# A nanobody against a Xanthomonadaceae DUF1330 protein

The starting nanobody had no settled way of sitting on its target, a DUF1330 domain-containing protein from Xanthomonadaceae, so none of its contacts could be trusted. Every structure and binding outcome described here was computed, with no measurement behind it.

Target sequence: MSAYLIGNVEIHDEHTIDEYRRRALPLVEKFGGKAIVIDATPVYFEGNWIPRNMILLEFPSLSAIRSLLSSPEYAPLAAMRQSSAHTDLVAFGAD

Starting nanobody: QVQLQESGGGLVQAGGSLRLSCAASEHTSRIVALGWFRQAPGKEREFVAAISAYGDNTYYADSVKGRFTISRDNAKRTQYLQMSSLKPEDTAVYYCAAARLRLPLESAGSWDYWGQGTQVTVSS

Predicted starting complex, target first:
Amino acid sequence: MSAYLIGNVEIHDEHTIDEYRRRALPLVEKFGGKAIVIDATPVYFEGNWIPRNMILLEFPSLSAIRSLLSSPEYAPLAAMRQSSAHTDLVAFGAD
Amino acid sequence: QVQLQESGGGLVQAGGSLRLSCAASEHTSRIVALGWFRQAPGKEREFVAAISAYGDNTYYADSVKGRFTISRDNAKRTQYLQMSSLKPEDTAVYYCAAARLRLPLESAGSWDYWGQGTQVTVSS
Repeated sequence: MSAYLIGNVEIHDEHTIDEYRRRALPLVEKFGGKAIVIDATPVYFEGNWIPRNMILLEFPSLSAIRSLLSSPEYAPLAAMRQSSAHTDLVAFGAD
Repeated sequence: QVQLQESGGGLVQAGGSLRLSCAASEHTSRIVALGWFRQAPGKEREFVAAISAYGDNTYYADSVKGRFTISRDNAKRTQYLQMSSLKPEDTAVYYCAAARLRLPLESAGSWDYWGQGTQVTVSS
């Protein structure tokens, strides 16, 4: 079984987010991740949650996600993302 | 909208090589997979190869594994299919493609953007 990292990204600095993606997606792959979809505009069916731009990444485990997010290589990229967008990140799946 | 344009097709003798190129418009940031399909007359479009839009992972149909190599140059917004050891059964129109959602790779219905196709003819 796999684990999934799901993100909602509300972008206010498009240029910086593009640079973030260019640098972050190869790193995702180094940690065993795969981008299933990036920058997806959701279709709303019901409820009050209104995500903006959505990301779905697949990893071999939750541990792989934790390793990426806590890695020294990712820390400056996290700062870049956080300065350019509001993000909500959650994950589920196998350990 | 992503627009894709193939080039590099043509006539080649069996055992020969060709390199196909596929250039994309400026709107490629949402793409997660790049790939190639081919279609011989009277047959269904079949998967040939795919590559991650941002990393190095590659995938090949069994019929081309070891003979074809897919690659990309994101700075040029171009993907390539290097074809070697060509056989007459490789004769087909080759289409480049791009997907915003990568599953399943072998299904043509999973791909969002398509080129117009380039003919590859392998003579015996």

Residues are numbered sequentially along each chain, without an antibody numbering scheme. A script chose the mutations, all in the nanobody, and each mutant was built on and compared with the best design so far, the current lead.

## CDR1 and CDR2

The first mutant, Val32Glu, put a charge on a CDR1 residue with no established partner. Predicted binding was reduced. The pose remained uncertain, so there were no contacts to explain the loss.

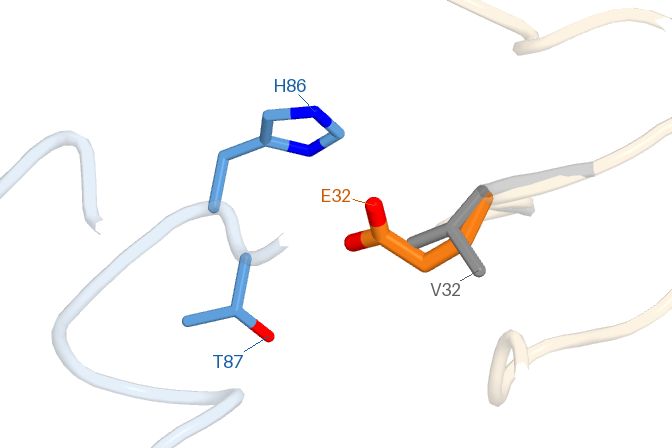
Val32Glu near target His86 and Thr87, with the old binder overlaid on the new pose; close-ups show old side chains gray, new ones orange and target residues blue. Dashes in these pictures mark polar contacts in a single prediction; the description keeps to bonds found in a majority of the models.

Asn57Phe placed an aromatic ring in CDR2, where the asparagine likewise had no defined contact. This reduced predicted binding, again without a reliable pose to interpret.

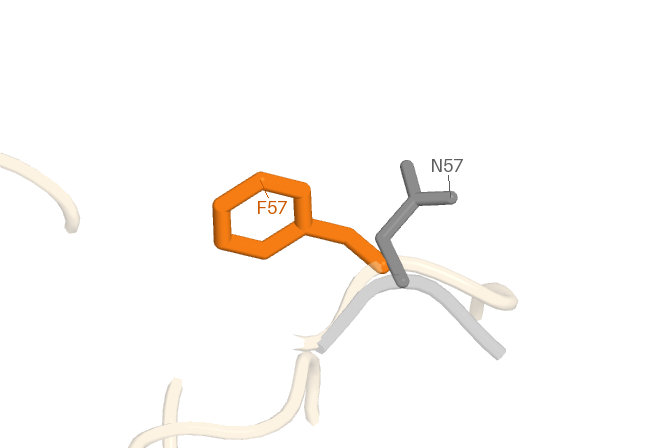
Asn57Phe, with no target residue close enough to be drawn.

Arg30Thr shortened a CDR1 side chain, also without a known partner, and removed its charge. Predicted binding improved, and the mutant became the current lead. The nanobody now had a defined position, with Thr30 lying against the target's Ile38 and Asp39 and hydrogen bonding to the aspartate. A compact polar residue probably suited this spot better than a long cation, particularly with the target's Arg21 nearby.

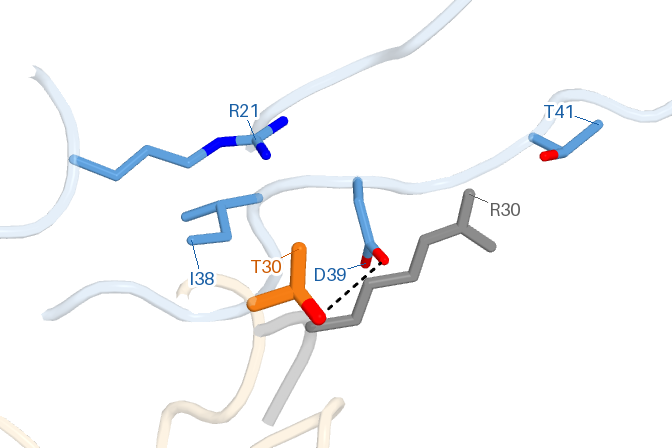
Arg30Thr with target Arg21, Ile38, Asp39 and Thr41.

## The target's helix and strand

Asp56Gln in CDR2 came together with Arg102Leu in CDR3. Asp56 had grazed Glu29 on the target's helix, while Arg102 had rested on Lys34 and Ile36 of its strand, sharing a main-chain hydrogen bond with Ile36. The pair improved predicted binding and was carried forward. Gln56 made a hydrogen bond to Glu29 involving the backbone, and Leu102 kept the arginine's contacts. Each mutation removed a charge facing a like charge, a plausible benefit, though neither was tested alone.

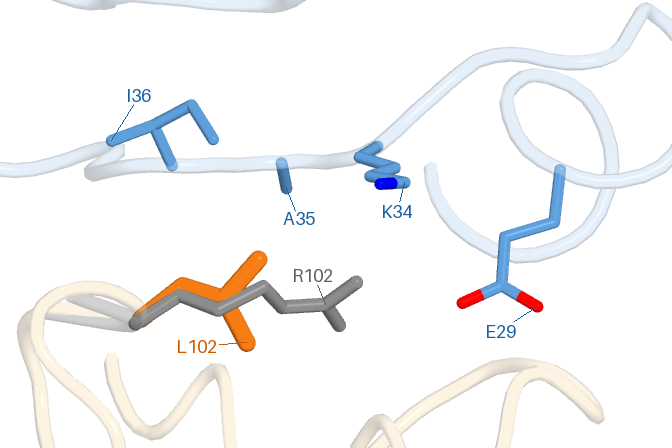
Arg102Leu with target Glu29, Lys34, Ala35 and Ile36.

Ser29Gly removed a CDR1 side chain from a residue that had hydrogen bonded to the target's Asp18 and packed against both Asp18 and Arg21. Predicted binding was reduced, and the pose became uncertain. Losing the hydroxyl and loosening the loop could both have contributed.

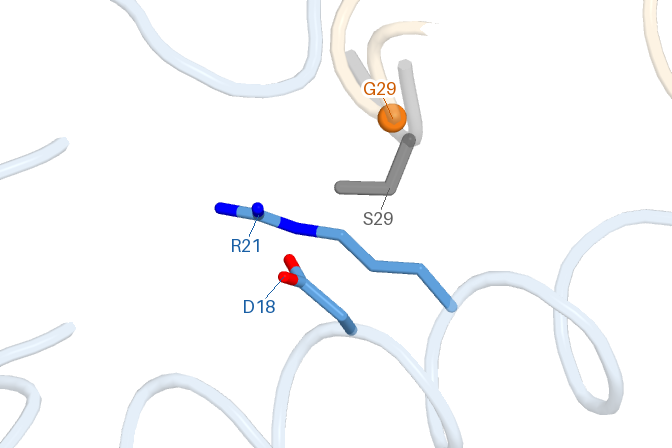
Ser29Gly with target Asp18 and Arg21.

The next mutant combined Ser52Asn, Tyr54Phe and Leu102Val. Ser52 had hydrogen bonded to the target's Glu29, Tyr54 had lain across Arg22, Leu25 and Pro26, and Leu102 had held the strand at Lys34 and Ile36. Predicted binding was sharply reduced, with no dependable pose left. Although the substitutions looked conservative, they altered both the helix and strand contacts, and the loss could not be assigned to any one of them.

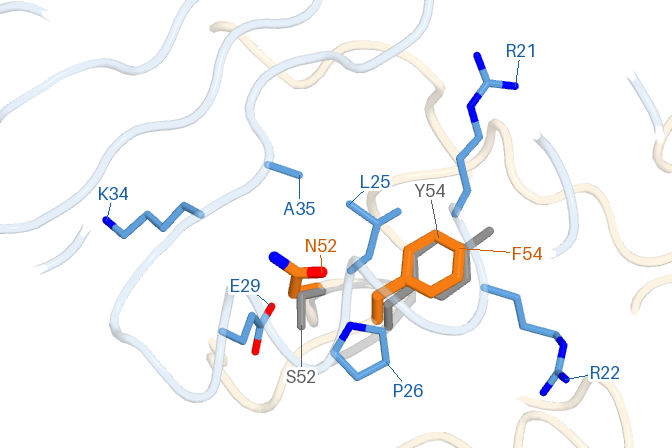
Tyr54Phe and Ser52Asn with target residues including Arg22, Leu25, Pro26 and Glu29.

Ser29Asp replaced the serine bonded to the target's Asp18, and Tyr59Phe took the hydroxyl off a CDR2 residue that only brushed Lys34. Together they greatly reduced predicted binding, and the nanobody lost its defined position. A carboxylate facing Asp18 was the more obvious suspect, though Phe59 could not be cleared.

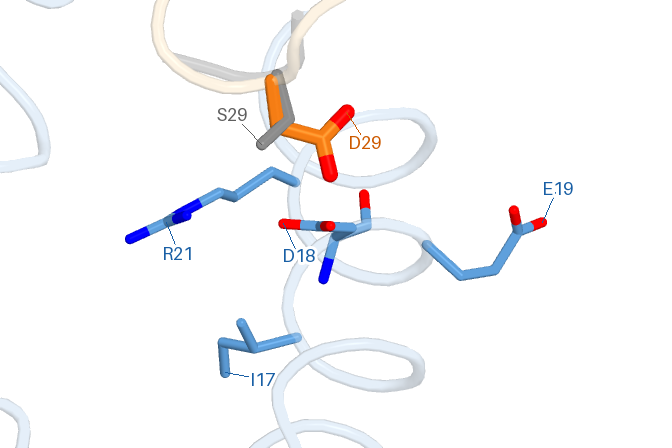
Ser29Asp with target Ile17, Asp18, Glu19 and Arg21.

Ser52Ile and Leu101Val introduced beta-branched side chains at the hydrogen bond to the target's Glu29 and at a CDR3 contact with Ile36, respectively. The result was a large reduction in predicted binding and an unresolved pose. Isoleucine could not have replaced the serine's side-chain hydrogen bond, and valine may have fallen short of the strand.

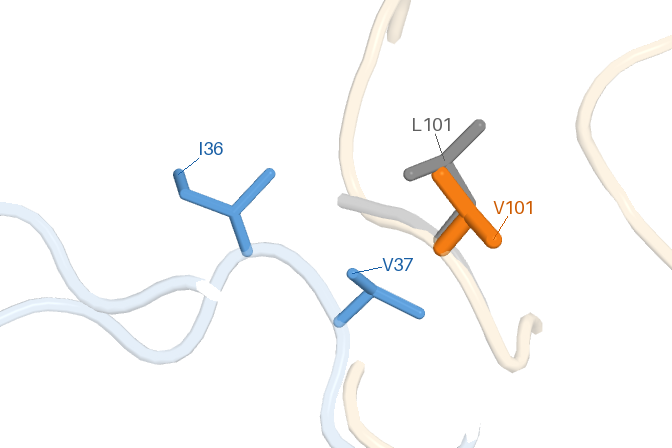
Leu101Val with target Ile36 and Val37.

Ser29Asn, made alone, offered a neutral amide in place of the hydroxyl beside the target's Asp18 and Arg21. Predicted binding was strongly reduced, and no clear pose survived. Since asparagine can also donate hydrogen bonds, the site probably depended on serine's small size and geometry as well as its polarity.

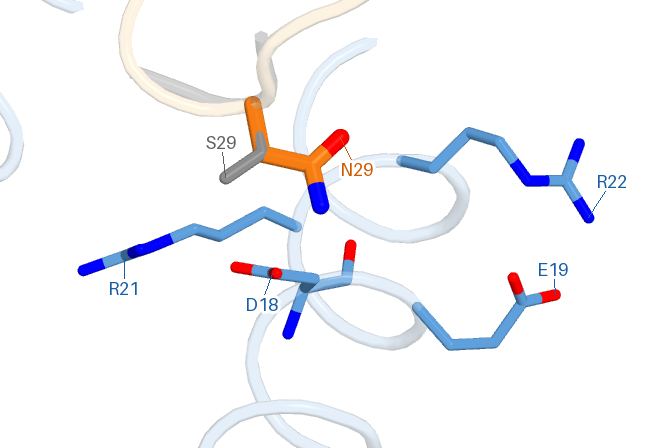
Ser29Asn with target Asp18, Glu19, Arg21 and Arg22.

## The CDR2 turn and CDR3

Tyr54Ile and Gly55Thr changed neighbors in CDR2. The tyrosine had covered the target's Arg22, Leu25 and Pro26, while the glycine had lightly touched Glu29. This mutant reduced predicted binding severely and could not be placed reliably. It may have suffered from losing a flat ring against the helix, from branching in a tight turn, or from both.

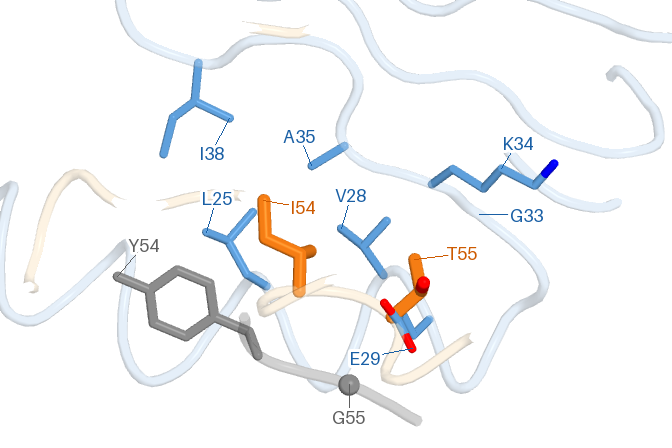
Tyr54Ile and Gly55Thr with target residues including Leu25, Val28 and Glu29.

Thr30Asn, Gly55Lys and Arg100Met spanned all three loops. In the current lead, Thr30 packed against the target's Asp39, Gly55 skimmed Glu29, and Arg100 made glancing contact with Ile36, Val37 and Asp39. Predicted binding was much reduced and the pose was lost. Any attraction between Lys55 and Glu29 was evidently not enough, but the individual effects could not be separated.

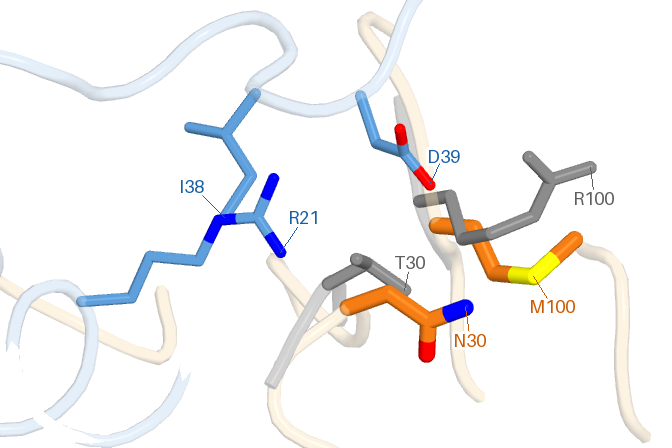
Thr30Asn and Arg100Met with target Arg21, Ile38 and Asp39.

Arg100His and Leu101Tyr altered that loosely engaged arginine and the adjacent leucine, which sat on the target's Ile36. Predicted binding was improved, making this the current lead. His100 stayed in light contact with Ile36 and Val37 but no longer reached Asp39, and Tyr101 settled against Val37. The tyrosine ring may have covered the hydrophobic strand better, although the gain belonged to the pair.

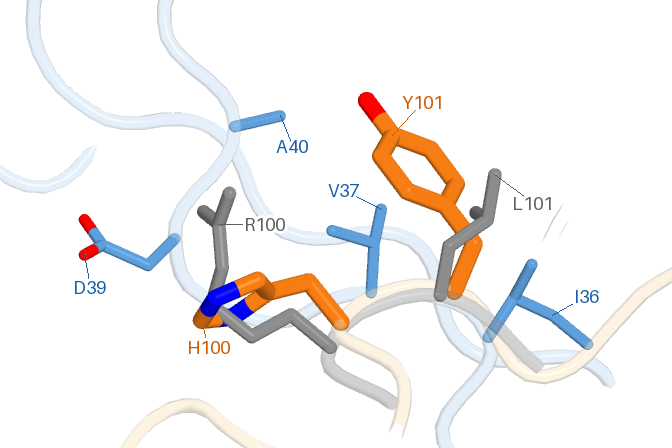
Leu101Tyr and Arg100His with target Ile36, Val37, Asp39 and Ala40.

Ser29Gln, Tyr54Phe and Tyr101Phe followed. Ser29 now hydrogen bonded to the target's Asp18 and Arg21, Tyr54 rested on Arg22 and Leu25, and Tyr101 lay on Val37. A steep reduction in predicted binding resulted, leaving no trustworthy pose. The earlier mutants at position 29 made the longer glutamine a likely cause, so this said little about whether either tyrosine needed its hydroxyl.

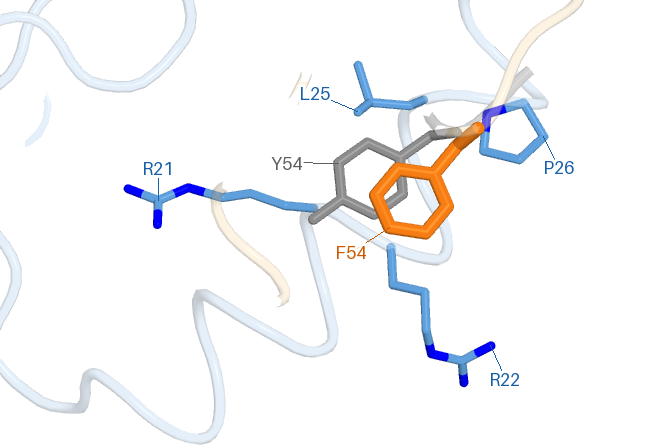
Tyr54Phe with target Arg21, Arg22, Leu25 and Pro26.

Gly55Ser added only a small side chain to the residue at the edge of the target's Glu29. Predicted binding was greatly reduced, and the pose became undefined. This isolated the position also changed in the threonine and lysine mutants. The turn probably needed a backbone conformation that favors glycine, or had no room for a side chain.

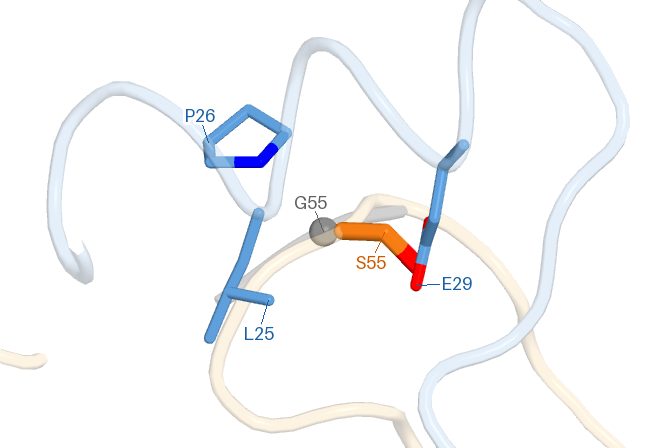
Gly55Ser with target Leu25, Pro26 and Glu29.

## Lys34 and its neighbors

Leu102Pro changed the residue that packed against the target's Lys34 and Ile36 and paired with the Ile36 backbone. It reduced predicted binding by a wide margin, with no convincing pose remaining. Proline lacks an amide hydrogen and restricts the main chain, so it probably disrupted that pairing.

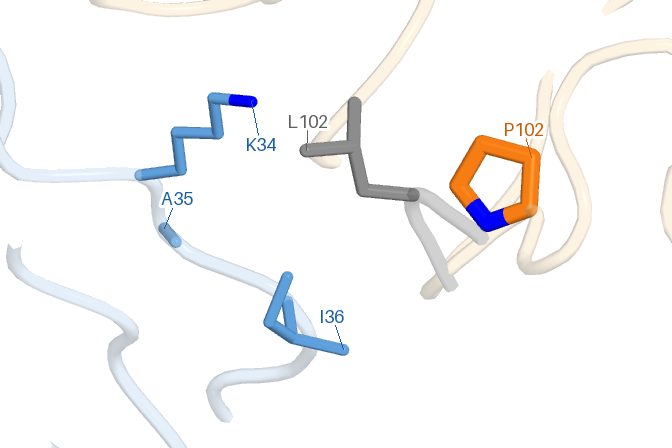
Leu102Pro with target Lys34, Ala35 and Ile36.

Leu102Trp enlarged the same strand-contacting residue, accompanied by Pro104Asp and Glu106Ser at CDR3 positions with no persistent target contact. Predicted binding improved, and all three were kept. Trp102 preserved the packing on Lys34 and Ile36 and the main-chain bond, while the nanobody's Ser29 gained packing against the target's Arg21. The broad indole may have covered the strand more fully. Asp104 and Ser106 still made no lasting contact, but could have helped by changing the loop's shape.

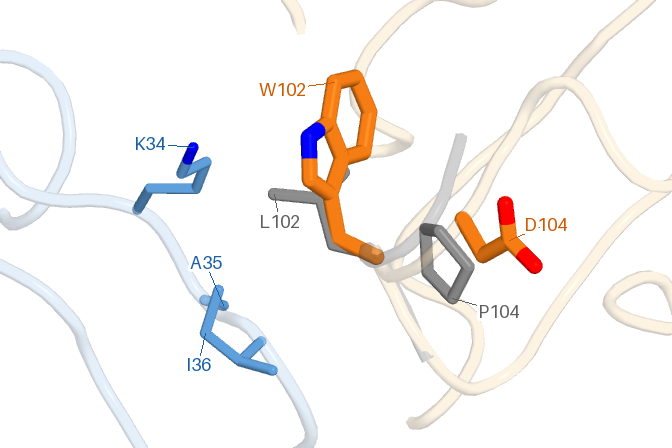
Leu102Trp and Pro104Asp with target Lys34, Ala35 and Ile36.

Asn57Phe was then tried on this lead, in which Asn57 packed against the target's Glu29 and hydrogen bonded to it. Predicted binding was improved, and the mutation was retained. The ring lay over the target's Gly32, Gly33 and Lys34, where the glycines presumably left a flat surface exposed. Elsewhere, Thr30 gained packing on the target's Arg21, Val32 met Ala35, and Tyr54 formed a backbone hydrogen bond to Glu29, while Ser29 lost its hydrogen bond to Arg21. The same mutation had reduced predicted binding in the starting design, suggesting that the ring helped only once the other contacts held it in place.

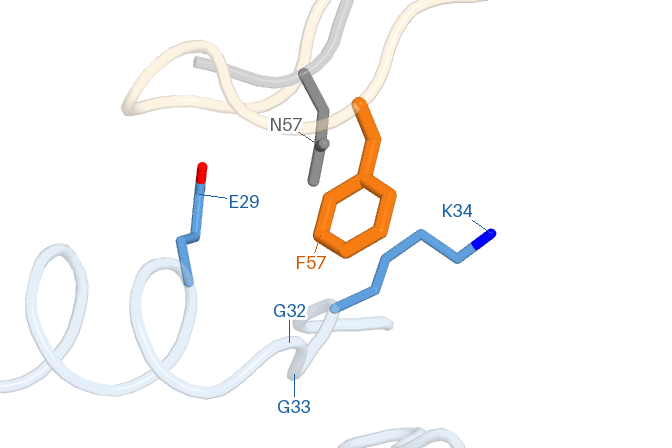
Asn57Phe with target Glu29, Gly32, Gly33 and Lys34.

## The complex

That last mutant was the best design of the run, with a confidently modelled interface and predicted binding far above the start. It carried Arg30Thr, Asp56Gln, Asn57Phe, Arg100His, Leu101Tyr, Arg102Trp (by way of leucine), Pro104Asp and Glu106Ser.

Final nanobody: QVQLQESGGGLVQAGGSLRLSCAASEHTSTIVALGWFRQAPGKEREFVAAISAYGQFTYYADSVKGRFTISRDNAKRTQYLQMSSLKPEDTAVYYCAAAHYWLDLSSAGSWDYWGQGTQVTVSS

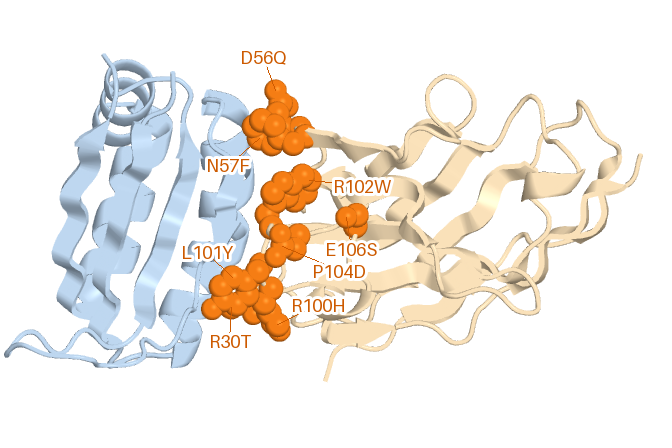
The whole final complex, with the target pale blue, the binder pale orange and side chains that differ from the start as orange spheres.

## What this target wants

Along the target's helix, the predictions favored small, closely fitted residues. In CDR1, that meant Ser29 bonding to Asp18, Thr30 tucked among Arg21, Ile38 and Asp39, and Val32 against Ala35 and Ile38. In CDR2, Ser52 and the turn from Ala53 to Gln56 surrounded the target's Glu29 with hydrogen bonds, mostly through backbone, while Tyr54 covered Leu25 and Pro26.

On the target's glycine loop and strand, they favored aromatic and aliphatic side chains: Phe57 over Gly32 to Lys34, Tyr101 on Val37, Trp102 on Lys34 and Ile36, and Leu103 on Ile36. Position 102 accepted quite different side chains, with the main-chain bond to Ile36 present in every lead that had a defined pose.

The predictions argued most clearly against replacing the nanobody's Ser29 or Gly55, or putting proline at 102. Ser52 and Tyr54 also looked worth keeping, although they were changed only in combinations. Neutral residues were preferred at 30, 56 and 102, each close to a target charge of the same sign as the original side chain.